Side-chain changes in a minibinder against an RHS repeat protein

The target was an RHS repeat protein from Lachnospiraceae, possibly just one domain of it. Its binding site ran across strands and their connecting loops, a tyrosine-rich surface with leucines and arginines mixed in.

Target sequence: MSYIYDENGWLQEIKGELHSKGQTTEKVLRSYTYDTFGRLVKTVTTDYKKNDQTKTITYTYDNVGNRLKEDDGTTTTSYTYNGLDQLKTSTKKKELR

Starting design, a helical minibinder of 94 residues: SNGGVVQEPDLIQFQVRLPQLLKAMGVSKKTRIKIMKKVLKILLKMSDDMELDKKQFKKFAKAVEKLVLKIAKLSKKDRKKFKKKLKKLMRKAQ

Backbone model:
């Protein structure tokens, strides 16, 4: 396992070794994208055992840093908070095919 | 929902906030990098999927505290400040 940090010192990538056809290659397992405030806005995960299937999750935030939405491309999860920034509701909305 | 599981975005956000706390407490960049590499090794040894249940997260939090206090060489006053601020960061991750 190797870890790649961006210029801000934030974890950008996690890499692992893949052994295939007698070769060892280093592949990105997880990558992370941040806004200018250091809040996580996107993850990309790759499963090399499942035909290099990727999963992308995006995140949005309110002005005080509470997570408002998560979107994995199929399901959007939305959150609300009370006046003490405590989680009040969590609502999932699945895109029907 | 965080019904007993600390999920990846919260753990990654902790990974962003911890070095910021250490910088604010005067810990050198070289020492912060050393600490963060060890913290990530602990996390990935405990979980392959970047999620921790409450029991695992408490173990993780204690391991991080011990690691920082061992490596960062904080003053007695700053060790107390660090413990208090670390507890706050851990609550935010839950």
């Amino acid at each position: 396992m190797s870890y790649i940090y961006d210029e801000n010192g934030w974890l950008q990538e996690i890499k692992g070794e893949l052994h295939s056809k007698g070769q060892t290659t280093e592949k990105v397992l997880r990558s992370y994208t941040y806004d200018t405030f250091g809040r996580l806005v996107k993850t990309v995960t790759t499963d090399y055992k499942k035909n290099d299937q990727t999963k992308t999750i995006t995140y949005t935030y309110d002005n005080v840093g509470n997570r408002l939405k998560e979107d994995d491309g199929t399901t959007t999860t939305s959150y609300t908070y009370n006046g003490l920034d405590q989680l009040k509701t969590s609502t999932k909305k699945k895109e029907l095919r | 929902s965080n019904g007993g599981v600390v999920q990846e975005p919260d753990l990654i956000q902790f990974q962003v906030r911890l070095p910021q706390l250490l910088k604010a407490m005067g810990v050198s960049k070289k020492t912060r990098i050393k600490i963060m590499k060890k913290v990530l090794k602990i996390l990935l040894k405990m979980s392959d999927d970047m999620e921790l249940d409450k029991k695992q997260f408490k173990k993780f939090a204690k391991a991080v505290e011990k690691l920082v206090l061992k490596i960062a060489k904080l003053s007695k006053k700053d060790r107390k400040k660090f413990k208090k601020k670390l507890k706050k960061l851990m609550r935010k991750a839950q």

Both structures and outcomes here came from computation, with no binding assay behind them. Each mutant carried one change and was compared with the current lead, initially the starting design.

The first mutant was Q7Y, and predicted target binding was preserved. Q7, in a binder loop, had only grazed target R67. The tyrosine hydrogen-bonded to target R67, E70 and Y79 and rested against E70. Those extra contacts brought no clear benefit, and the change was not kept.

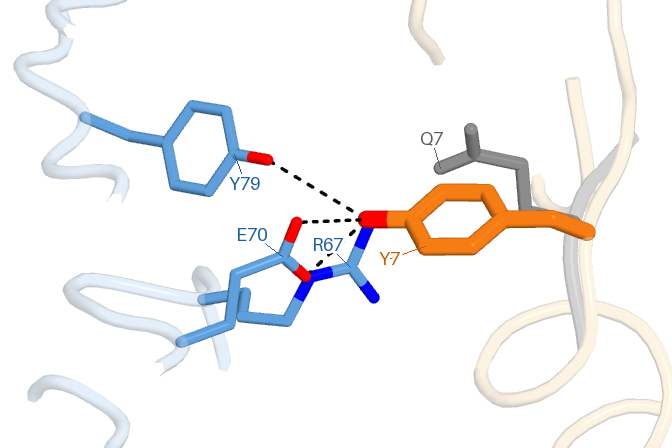
Q7Y near target R67, E70 and Y79, with the old side chain gray, the new one orange and target residues blue. Each close-up shows one of several predicted models, with close polar atoms joined by dashes; the text follows the consensus of the predictions, so the two can differ.

Predicted binding by the M50F variant trailed that of the current lead. M50, in another binder loop, had lain against target R30, whereas the phenylalanine met target I14. A rigid ring may have been less able than flexible methionine to settle along the arginine.

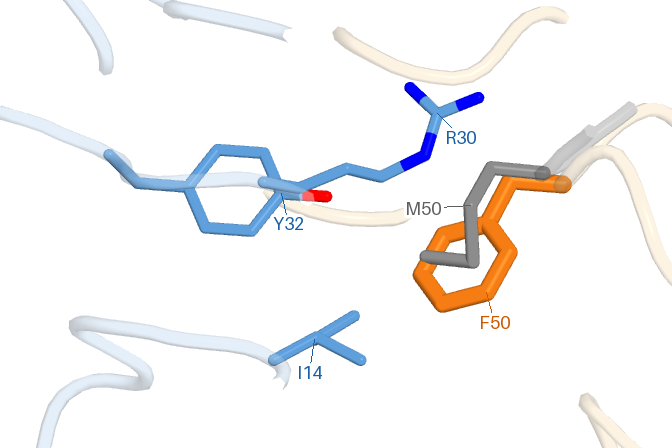
M50F with target I14, R30 and Y32.

For E8K, the computed verdict was a severely impaired binder. E8, on the binder's first helix, had formed a salt bridge with target R30 while hydrogen-bonding to and leaning on target Y32. The lysine mutant could not be placed reliably on the target. A positive charge facing R30 probably turned attraction into repulsion.

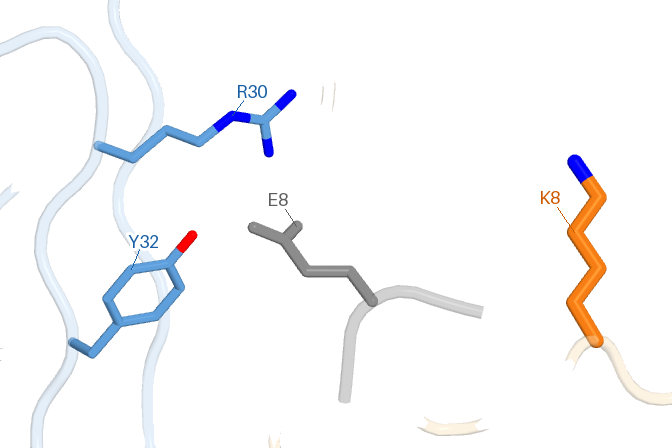
E8K laid onto the earlier design's pose, with target R30 and Y32.

With D10R, predicted binding came out far weaker than for the current lead. D10, on the same helix, had made a salt bridge with target R67. The mutant's position on the target was uncertain, plausibly because the acid was gone and one arginine would have faced another.

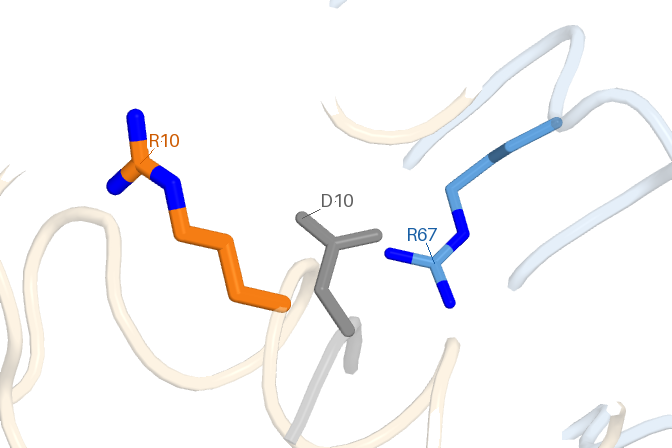
D10R beside target R67.

The D10E variant was predicted to bind the target about as well. Glutamate retained the salt bridge with target R67, suggesting that the pairing could absorb an extra methylene as long as the charge stayed. The lead kept its aspartate.

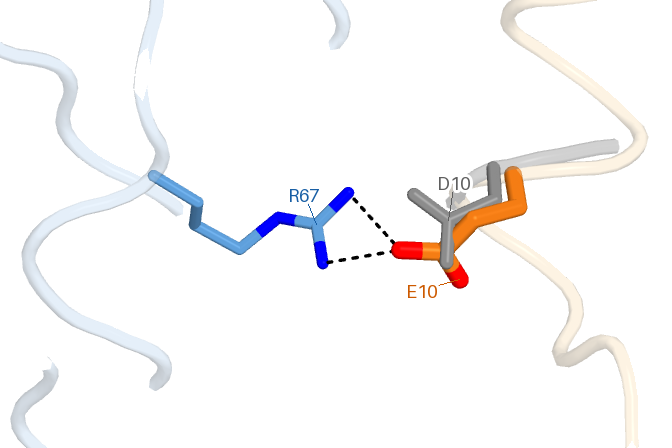
D10E beside target R67.

In mutant E8Q, modelled target binding was greatly diminished, and no dependable binding arrangement emerged. Glutamine is about the size of glutamate and can still hydrogen-bond, but it cannot form a salt bridge with target R30. That pointed to the negative charge itself as important.

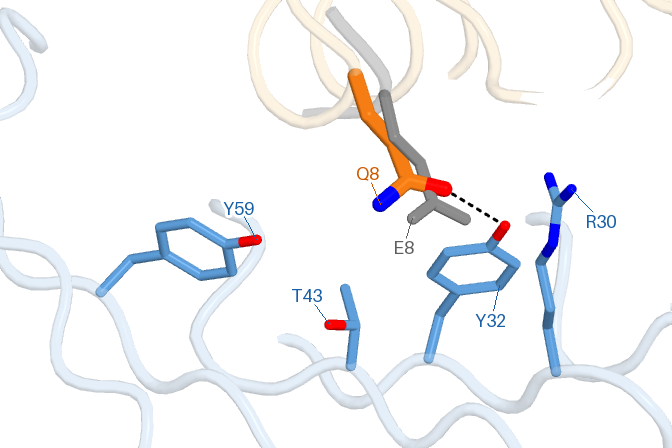
E8Q among target R30, Y32, T43 and Y59.

Predicted binding by the E8Y variant fell far behind that of the current lead. How it sat on the target was unresolved. Tyrosine could in principle stack with target R30 or Y32, but a bulky neutral ring apparently could not replace the carboxylate.

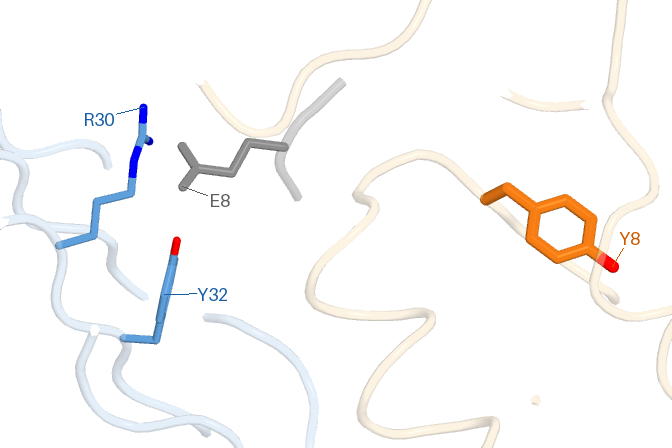
E8Y laid onto the earlier design's pose, with target R30 and Y32.

For L40Y, the prediction was an impaired binder. The binder's L40, on its second helix, had nestled against target Y3 and L11, and the tyrosine touched the same residues. The contacts therefore did not explain the loss, though a larger, more polar side chain may have suited this hydrophobic patch less well.

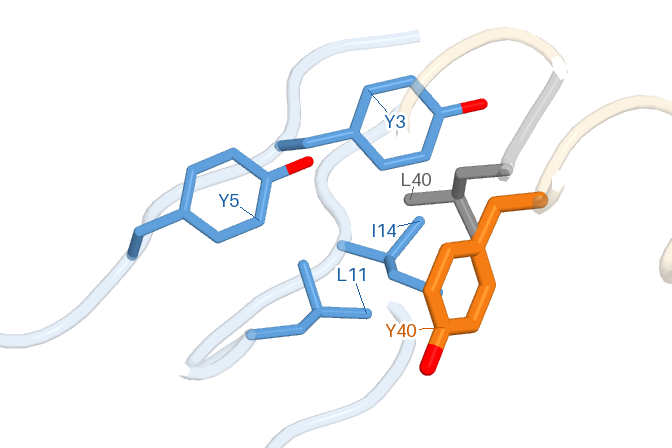
Binder change L40Y with target Y3, Y5, L11 and I14.

With K41R, computed binding was about equal to that of the current lead. K41, also on the second helix, had only brushed target Y3, and arginine did likewise. Exchanging one long, positive side chain for another altered little, and the change was dropped.

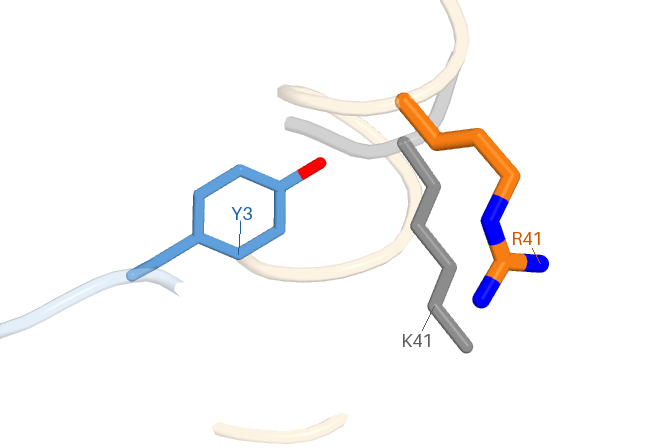
K41R near target Y3.

The E8I variant was predicted to bind the target much worse, and the model gave it no trustworthy placement. Isoleucine offered hydrophobic surface for target Y32 but could supply neither the hydrogen bond to it nor the salt bridge with R30. As with the other replacements for E8, losing the acid was the likely problem.

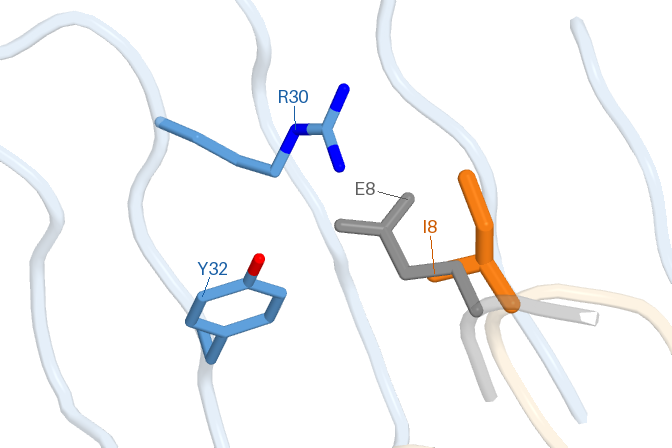
E8I with target R30 and Y32.

In mutant I12W, predicted target binding was sharply reduced. I12, on the first helix, had been tucked against Y32, Y34 and L40 of the target. With tryptophan, the complex could not be modelled with confidence. The indole was probably too large for that space and may have kept the helix from seating.

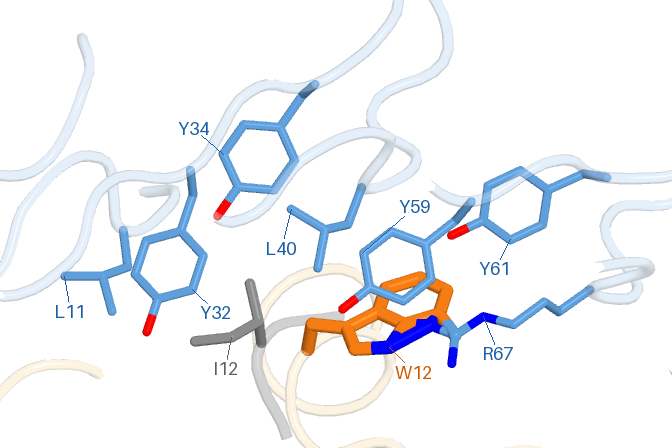
I12W among target L11, Y32, Y34, L40, Y59, Y61 and R67.

Computed binding by the M50L variant resembled that of the current lead. Leucine lay against target R30 as methionine had, which fitted the idea that this spot suited an aliphatic chain better than a ring. Elsewhere, binder N2 gained a contact with target L87 and binder D49 a salt bridge with R30. There was no net advantage, so M50 stayed.

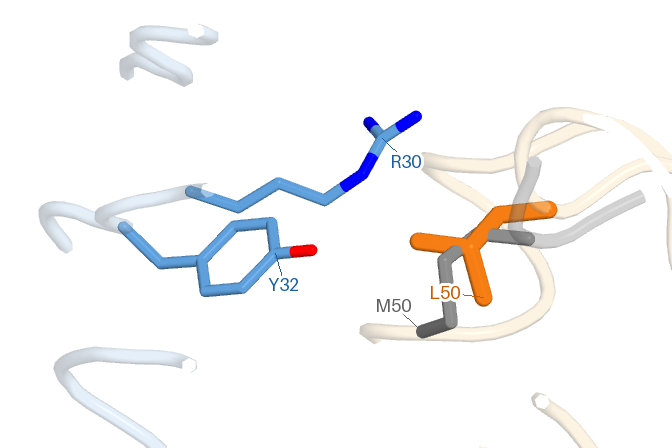
M50L with target R30 and Y32.

For D10H, the modelled verdict was a badly impaired binder, with no well-defined position on the target. Histidine is polar but mostly neutral at physiological pH, so it presumably could not replace the aspartate's salt bridge with target R67.

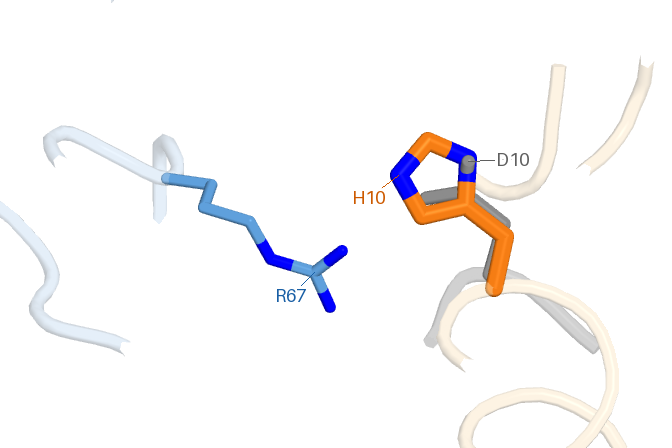
D10H beside target R67.

With D78N, predicted binding came out level with the current lead. Neither residue, on the binder's fourth helix, made lasting contact with the target. Removing this acid appeared harmless, probably because it had no partner across the interface. The change was not carried forward.

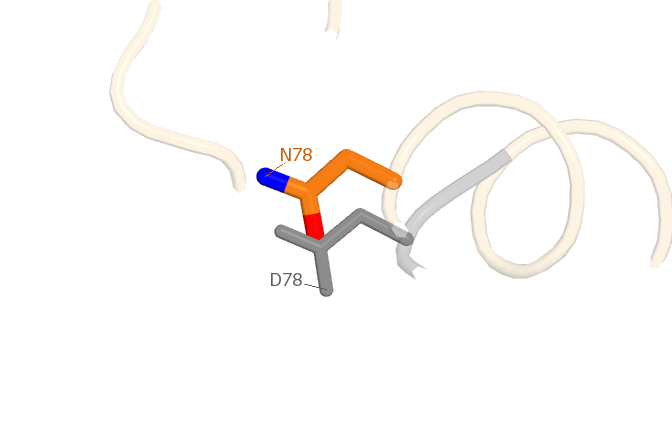
D78N, with no target residue close enough to be drawn.

The D10S variant was expected to bind the target far worse, and its placement was unreliable. Serine is small and neutral, so crowding or repulsion was an unlikely cause. Losing the salt bridge with target R67 seemed sufficient, consistent with glutamate being the only tolerated replacement among those tried.

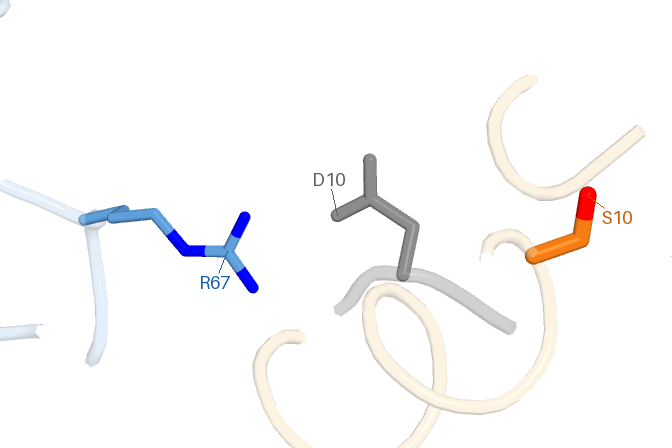
D10S beside target R67.

In mutant K41S, predicted target binding was enhanced. Serine made only glancing contact with target Y3, just as lysine had, so the contacts did not account for the gain. Since arginine had made no real difference, shedding length or positive charge here may have helped. This mutant became the current lead.

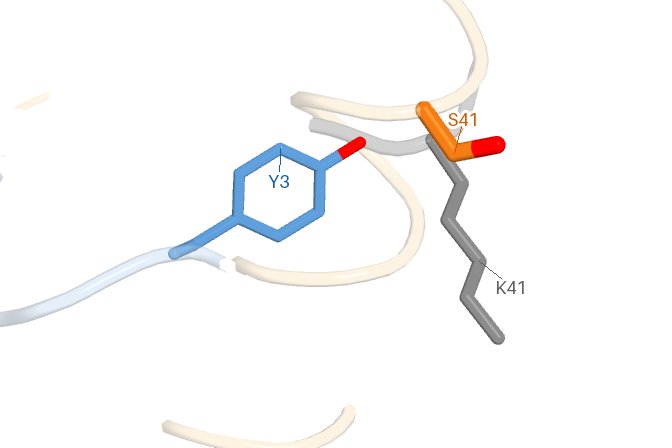
K41S near target Y3.

Predicted binding by the D49E variant, made with K41S in place, was similar to that of the current lead. Binder loop residue D49 had only skimmed target R30, and the longer glutamate did the same. Extra reach produced no salt bridge, and D49 was retained.

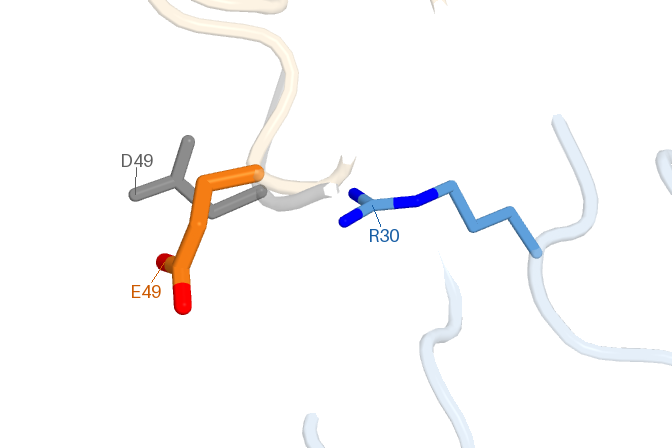
D49E near target R30.

For P19S, the computed verdict was an improved binder. P19, in the first helix, had made no consistent target contact, while serine lightly touched target G9 and W10. More happened elsewhere: binder Q20 came to rest against target W10 and hydrogen-bonded to the backbone of F37, and binder K29 hydrogen-bonded to the backbone of target E7. Proline lacks the backbone NH used in helical hydrogen bonding, so replacing it may have let the helix settle closer. P19S joined K41S in the current lead.

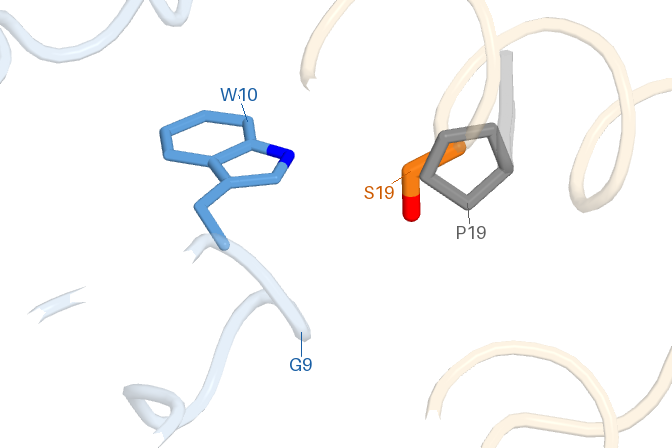
P19S near target G9 and W10.

With K37R, modelled binding was about equal to that of the current lead. K37, on the second helix, had lain against target Y3 and Y5, with a hydrogen bond from its own backbone to Y5. Arginine preserved these and added a hydrogen bond to the backbone of Y3. Either long side chain seemed able to cover the tyrosines, and the change was not kept.

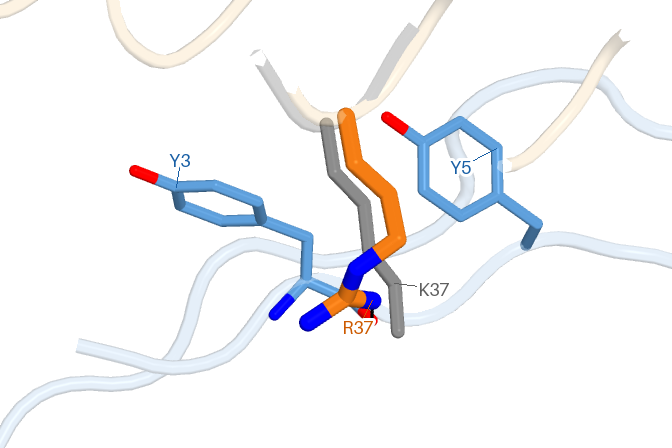
K37R with target Y3 and Y5.

The best design overall carried K41S and P19S. It was predicted to bind far better than the starting design, with a confidently modelled interface.

Final sequence: SNGGVVQEPDLIQFQVRLSQLLKAMGVSKKTRIKIMKKVLSILLKMSDDMELDKKQFKKFAKAVEKLVLKIAKLSKKDRKKFKKKLKKLMRKAQ

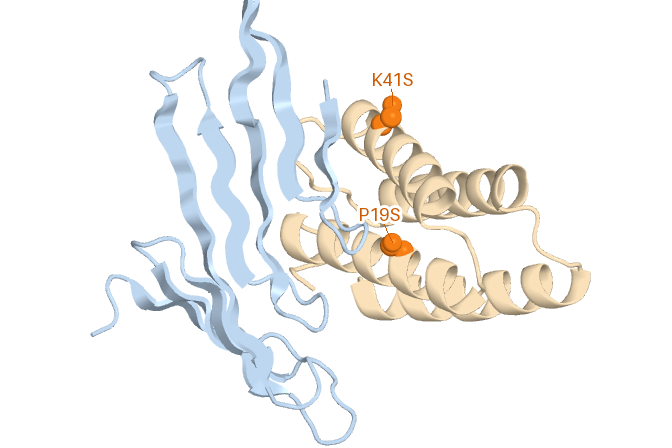
The whole final complex, with the target pale blue, the binder pale orange and side chains that differ from the start as orange spheres.

For this target, the predictions favored an acid facing each of the arginines R30 and R67: glutamate at binder position 8, and aspartate or glutamate at 10. Every neutral or positive replacement tried at either position was very costly. They also favored moderately sized aliphatic side chains, with I12 against target Y32, Y34 and L40, binder L40 against target Y3, L11 and I14, and methionine or leucine at 50 against target R30. The aromatic tried at each of those positions was worth avoiding, especially tryptophan at 12.

The modelled interface also drew on binder P9 against target Y59 and R67, Q13 hydrogen-bonding to the target backbone at G38 and L40, and V16 against target W10, Y34 and G38, though none of these was varied. Lysine or arginine served at binder position 37, beside target Y3 and Y5. At the edges, the predictions preferred serine to proline at binder position 19, and serine to a long, positive side chain at 41.